Researcher: The target is a PqqD family protein from Sedimenticola: MELSNYFYRTLVYSDVKGQVSVFEKLPPHSLIPLEPWLGLVIQLADGQHTLQELIDYVASRYQGDVPENYLKTMGSVIERLIESGAIALSETPRTLPYHLSMPKEHQDPQMAERSMDESKYTES

The starting nanobody, numbered sequentially rather than by an antibody scheme, is: EVQLVESGGGLVQPGGSLRLSCAASGFRLIFWSMSWVRQAPGKGLEWIGRIYFDGDTNYNPSLKSLVTISRDNSKNTLYLQMNSLRAEDTATYYCAREVFEDPPTGKSTMDYWGQGTTVTVSS

Predicted structure:
């Protein structure tokens, strides 16, 4: 993967009481809880940052040196989320549709439904 | 609702092999790390090993030659293969979901456990 690419959410997500989850794209949109490290990437996947910026940001959270396997682990996290359809990559920044722009629990249901319809969310 | 259900335990002769299963529901194994732990009669818990969300494994050095952890993501099921079983391997075997507060080299806790499956190795 190219670290100069932007990363962005492609699934609706929630952040309730510290548990980040994604919802399956197709009905009944089952809730899929994520391990905290995968959840962190989902929270940051606003389409306005590159993978390099993500890696640098997370590295800055450690006191001292990052763990020995840090880059491998970050790569695995990103790859898992791409393979599962939770995020995608773009060579340019992406403005997210309403239903992907904030956690589901903060959304107006009617606006979210309209946004999903306009983007053909369940058809991709 | 998170649930973990172990199965596949039973009676086995010394030198035999056995594969245990752990069926997970309420979450997907591809997004979580999991451990196997056992408890022999009258003894404390003994960690067997872990499979990380990306498929890498890490084992208790004293058991590494006897066990293999794997999973089937399509069935959301975790496995423990045990070979060359001995009487001291008689135990209740549990699967557990791990929560890492930091990246995989950090500390973890086990937030959900199965009910266990009993393996008896009789001489």
């Amino acid at each position: 993967m190219e670290l100069s690419n932007y990363f962005y959410r492609t699934l609706v997500y929630s952040d309730v009481k510290g548990q980040v989850s994604v919802f399956e794209k197709l009905p009944p949109h089952s809730l899929i809880p994520l391990e905290p490290w995968l959840g962190l990437v989902i929270q940051l996947a606003d389409g306005q940052h590159t993978l390099q910026e993500l890696i640098d940001y997370v590295a800055s959270r450690y006191q001292g040196d990052v763990p020995e396997n840090y880059l491998k682990t970050m790569g695995s996290v990103i790859e898992r989320l791409i393979e599962s359809g939770a995020i995608a990559l773009s060579e340019t920044p992406r403005t997210l549709p309403y239903h992907l722009s904030m956690p589901k629990e903060h959304q107006d249901p009617q606006m979210a439904e309209r946004s999903m319809d306009e983007s053909k969310y369940t058809e991709s | 609702e998170v649930q973990l259900v172990e199965s596949g335990g039973g009676l086995v002769q010394p030198g035999g092999s056995l594969r245990l299963s752990c069926a997970a529901s309420g979450f997907r194994l591809i997004f979580w790390s999991m451990s196997w732990v056992r408890q022999a009669p009258g003894k404390g818990l003994e960690w067997i090993g872990r499979i990380y969300f990306d498929g890498d494994t890490n084992y208790n050095p004293s058991l590494k030659s006897l066990v293999t952890i794997s999973r089937d993501n399509s069935k959301n099921t975790l496995y423990l293969q045990m070979n060359s079983l001995r009487a001291e391997d008689t135990a209740t075997y549990y699967c557990a979901r791990e929560v890492f507060e930091d990246p995989p080299t950090g500390k973890s806790t086990m937030d959900y456990w199965g009910q266990g499956t009993t393996v008896t190795v009789s001489s």

Modeller: All structures and binding effects here are computed, not measured.

Researcher: What does F53W, in the binder's CDR2, do?

Modeller: It comes out ahead in the prediction and becomes the current lead. Phe53 rests against target Leu38, Ser76, Val77 and Arg80. Tryptophan occupies the same patch, reaches Glu35 and Trp37, and hydrogen-bonds to Ser76 and, through its backbone, Arg80. The larger ring and its NH donor probably suit this partly polar surface, outweighing a lost salt bridge between binder Asp54 and target Lys72.

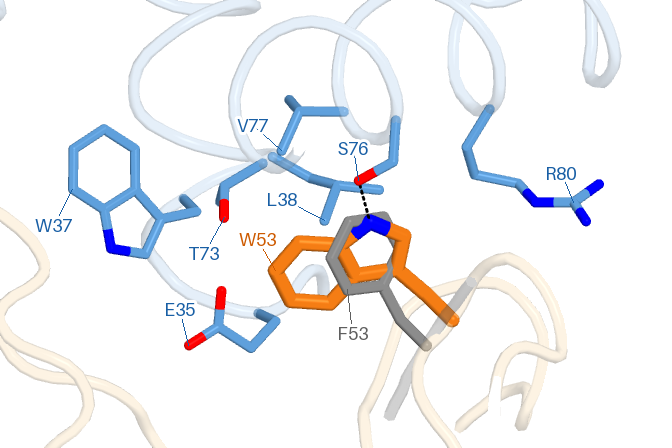
F53W, with the old side chain gray, the new one orange, and target residues including Leu38, Ser76 and Arg80 blue. The close-ups each come from a single predicted structure, whose polar contacts are dashed; the text goes by what most predictions agree on, which may be fewer bonds.

Researcher: And W32F, in CDR1?

Modeller: That is far inferior by the score. Trp32 lies along target Pro33 through Pro36 and donates a hydrogen bond to the Pro33 backbone. The variant cannot be placed reliably, perhaps because phenylalanine covers less surface and has no ring NH.

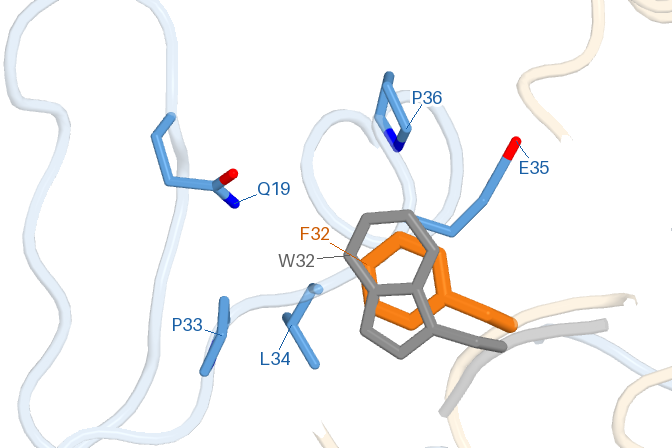
W32F beside target Pro33 through Pro36.

Researcher: How does I30Y, in the same loop, fare?

Modeller: It comes out about level, so Ile30 stays. Isoleucine bonds to target Arg80 through its backbone, whereas tyrosine hydrogen-bonds to Arg80 and Glu83 and leans on Arg80 and Ser84. Binder Trp53 and Pro103 lose packing against target Arg80 and Arg61 respectively, which may cancel the gain.

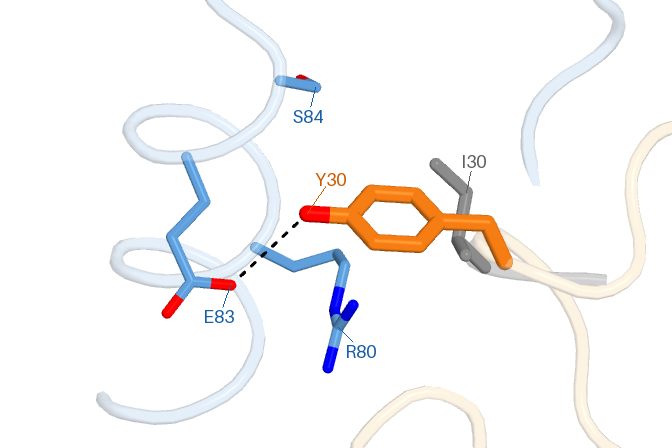
I30Y with target Arg80, Glu83 and Ser84.

Researcher: What about F31L, next door?

Modeller: It is expected to hurt badly. Phe31 nestles among target Ile32, Leu34, Leu38, Arg80 and Ser84, with a main-chain hydrogen bond to the Glu35 backbone. With leucine, no dependable arrangement emerges. Being hydrophobic seems insufficient here; the site probably needs the ring's size and flat shape.

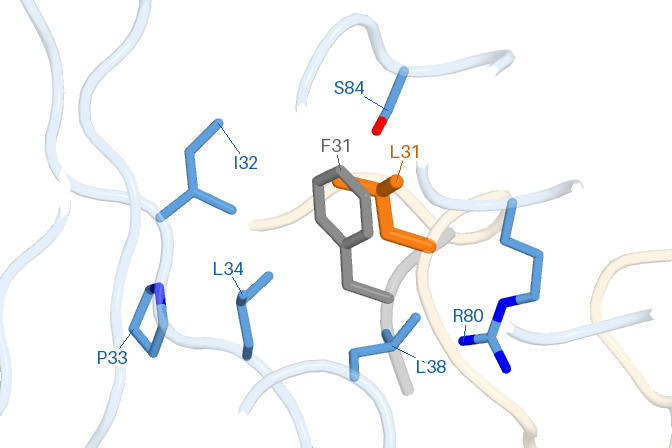
F31L among target Ile32, Leu34, Leu38, Arg80 and Ser84.

Researcher: What happens with F100Y, in CDR3?

Modeller: The prediction is essentially unchanged, and the mutation is not kept. Both residues use their backbone to bond to target Glu35, which needs no particular ring. Tyrosine adds packing against Glu35 and Trp37 without evident benefit.

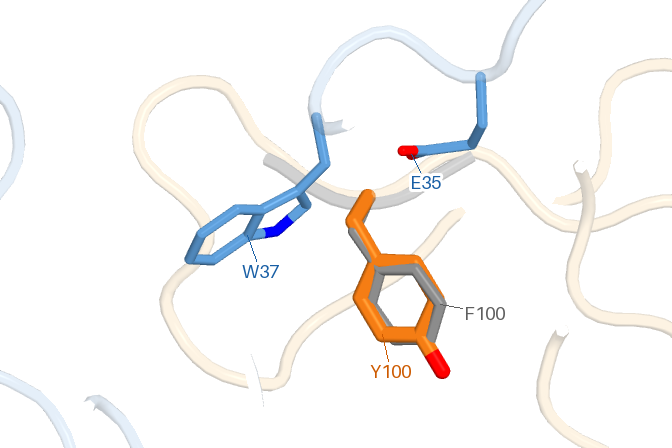
F100Y next to target Glu35 and Trp37.

Researcher: And R28E, back in CDR1?

Modeller: This step is superior by the score, so Glu28 joins Trp53 in the current lead. Both residues touch target Ile32, but arginine forms a salt bridge with target Glu24, while glutamate puts a like charge beside it. Some contacts elsewhere disappear too, so the modelled interface does not explain the gain.

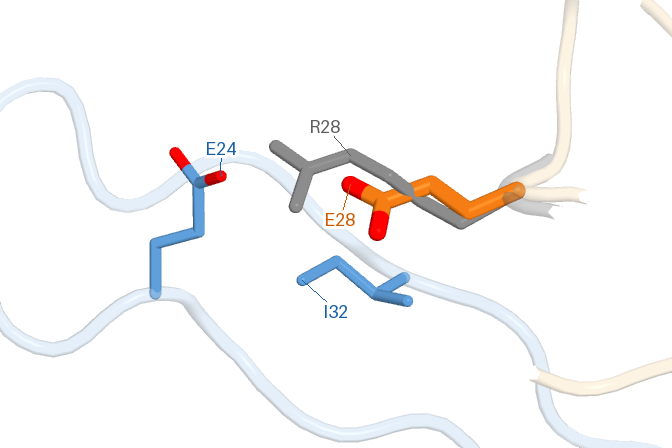
R28E near target Glu24 and Ile32.

Researcher: What do P103F and T109V do together in CDR3?

Modeller: They come out far ahead, and both are carried forward. Pro103 touches target Trp37 and Tyr62; phenylalanine keeps Trp37 and reaches the helix bearing Thr73, Ser76 and Val77. Binder Asp102 gains a hydrogen bond to target Tyr62 and binder Pro104 meets target Pro67, although the salt bridge from binder Asp56 to target Lys72 goes. Position 109 makes no lasting contact either way. A broad ring covering the helix is a plausible explanation, but neither mutation is tested alone.

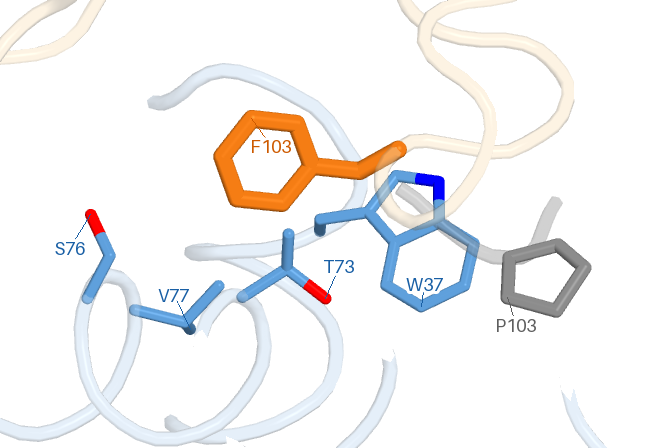
P103F with target Trp37, Thr73, Ser76 and Val77, the old binder laid onto the new pose.

Researcher: How about W32N in CDR1 with F100L in CDR3?

Modeller: The pair falls far behind the current lead, with no trustworthy placement on the target. It removes the rings that lie against target Pro33 through Pro36. Losing Trp32 could be enough, given W32F, but the two effects cannot be separated.

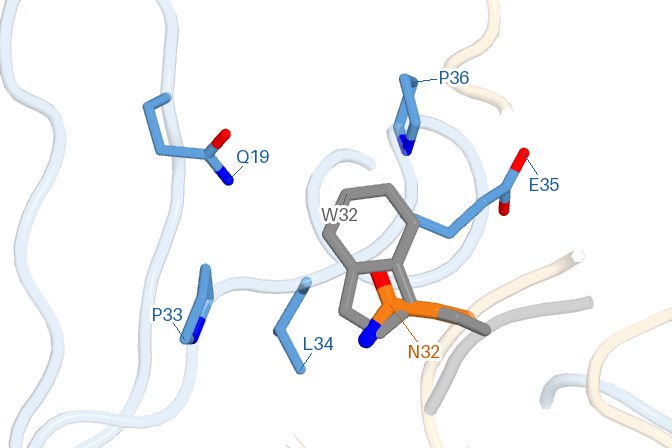
W32N alongside target Pro33 through Pro36.

Researcher: What does E98D do, in CDR3?

Modeller: By the score it is much inferior. Either acid only grazes target Glu35. With the shorter one, binder Phe27, Glu28 and Phe100 lose their respective packing against target Pro33, Ile32 and Glu35, while CDR2 gains contacts. Glu98 may therefore help position the loops, though that is an inference.

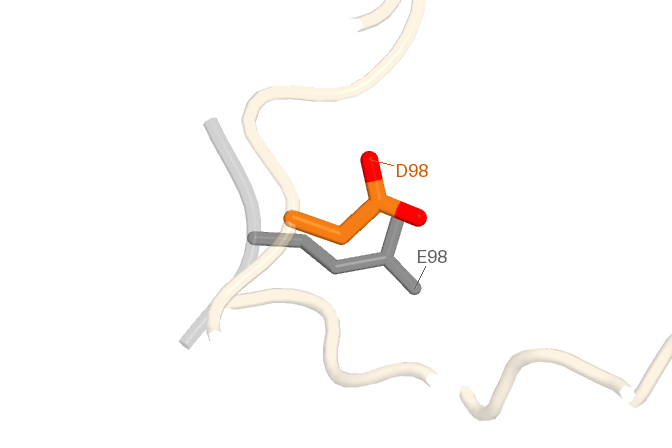
E98D, with no target residue close enough to draw.

Researcher: And W32V in CDR1 plus P104D in CDR3?

Modeller: Together they are expected to hurt greatly, and the binder's position becomes uncertain. Valine cannot supply Trp32's side-chain bond to target Pro33. Aspartate puts a charge where Pro104 fits against target Trp37, Pro67, Tyr70 and Thr73, and gives up proline's rigidity. Either could be responsible.

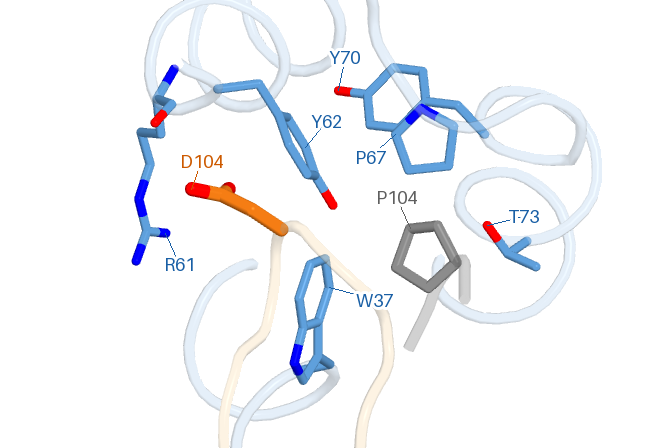
P104D near target Trp37, Pro67, Tyr70 and Thr73, the variant laid onto the earlier design's pose.

Researcher: What comes of E28R in CDR1 with F100Y in CDR3?

Modeller: That lands far behind in the prediction. Arg28 regains the salt bridge to target Glu24, and Tyr100 keeps the backbone bonds to target Glu35 and Trp37, but binder Asp102 lets go of target Tyr62. Since F100Y is neutral in an earlier design, suspicion falls on E28R, though this step does not isolate it.

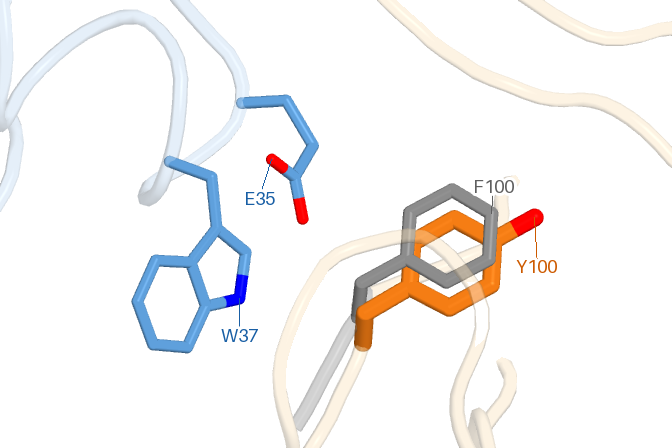
F100Y beside target Glu35 and Trp37.

Researcher: What about E98D with P104A, both in CDR3?

Modeller: This variant is far inferior by the score. Asp98 still only brushes target Glu35, while alanine holds none of proline's contacts with target Trp37, Pro67, Tyr70 and Thr73. Binder Asp102 also loses its bond to target Tyr62. Because E98D alone carries a large penalty, the cost of P104A is unclear.

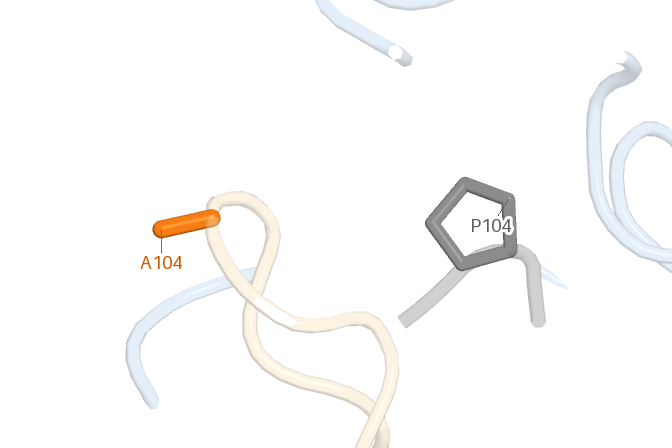
P104A, the old binder laid onto the new pose, with no target residue near enough to draw.

Researcher: And the CDR3 neighbours F100T and E101F?

Modeller: They come out a long way behind. Phe100 packs against target Glu35 and makes backbone bonds to Glu35 and Trp37; threonine has just a hydrogen bond to Glu35. Glu101 skims target Trp37, and phenylalanine there finds no stable partner. The binder shifts and loses contacts with target Tyr62 and Tyr70, suggesting that the pair unsettles the wider loop.

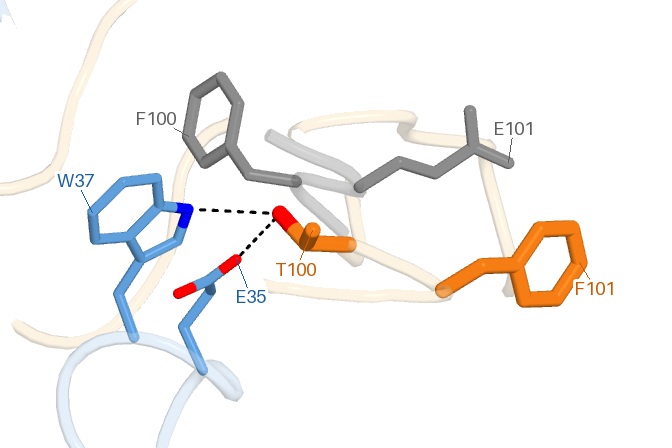
F100T and E101F with target Glu35 and Trp37.

Researcher: How do W53D in CDR2 and E101I in CDR3 fare?

Modeller: They are expected to hurt severely, and no convincing complex is predicted. A small, charged aspartate seems a poor substitute for the ring covering target Leu38 and Val77, even with Arg80 nearby. Glu101 has only a glancing contact with target Trp37, but its replacement may contribute too.

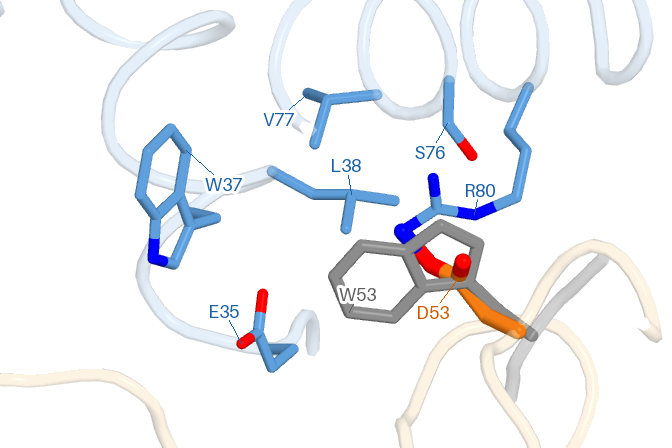
W53D facing target Leu38, Ser76, Val77 and Arg80.

Researcher: What of Y52N with W53F, both in CDR2?

Modeller: The score puts them far behind. Neither residue at 52 engages the target consistently. Phe53 retains much of tryptophan's packing but loses the Glu35 contact and Ser76 hydrogen bond on the target. Binder Asp102 and Phe103 also part from target Tyr62 and Val77 respectively. This fits the earlier preference for tryptophan, although Y52N may share the blame.

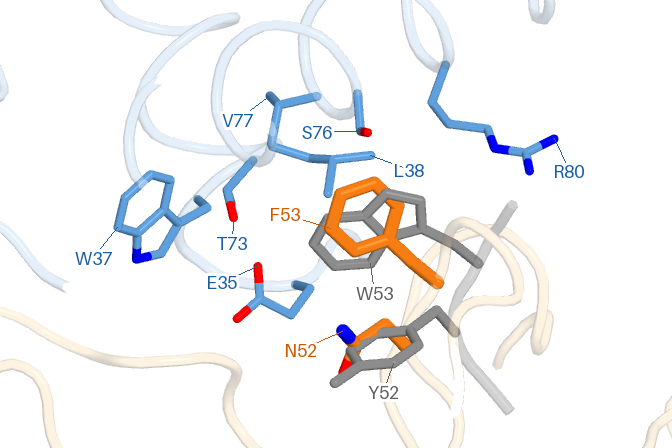
W53F and Y52N with target residues including Glu35, Leu38, Ser76 and Arg80.

Researcher: And E28R by itself, in CDR1?

Modeller: It is far inferior to the current lead by the score. Arginine keeps the contact with target Ile32 and restores the Glu24 salt bridge, yet binder Asp102 loses target Tyr62 and binder Pro104 loses target Trp37. Position 28 may influence how the whole binder sits, since the local charges would suggest the opposite outcome.

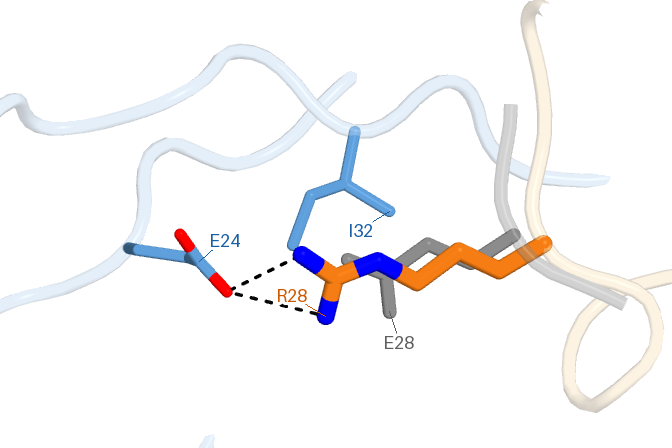
E28R beside target Glu24 and Ile32.

Researcher: Which design is best overall?

Modeller: The one carrying R28E, F53W, P103F and T109V. It comes out far ahead of the start, with a confidently predicted interface: EVQLVESGGGLVQPGGSLRLSCAASGFELIFWSMSWVRQAPGKGLEWIGRIYWDGDTNYNPSLKSLVTISRDNSKNTLYLQMNSLRAEDTATYYCAREVFEDFPTGKSVMDYWGQGTTVTVSS

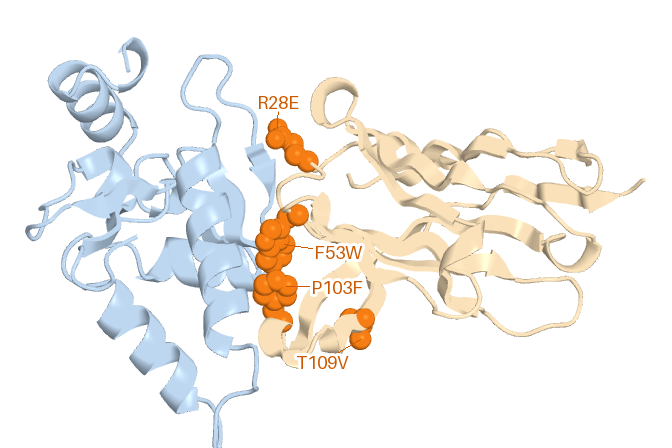
The final complex, with the target pale blue, the binder pale orange and the side chains that differ from the start as orange spheres.

Researcher: What does this target want from a binder?

Modeller: The predictions favor aromatic side chains from all three loops. In CDR1, Phe31 sits among target Ile32, Leu34 and Leu38, while Trp32 covers target Pro33 through Pro36 and bonds to that backbone. In CDR2, Trp53 combines hydrophobic coverage with a hydrogen bond to target Ser76. The favored CDR3 has Phe100 against target Glu35, Phe103 and Pro104 against target Trp37 and Thr73, and Asp102 bonded to target Tyr62, though the case for these rests mostly on contacts and paired mutations.

They also favor glutamate at binder positions 28 and 98, for reasons the direct contacts leave open. They argue against shrinking the rings at 31, 32 or 53, shortening Glu98, or choosing Arg28 for its salt bridge. Tyrosine at 30 or 100 can add contacts but brings no predicted gain.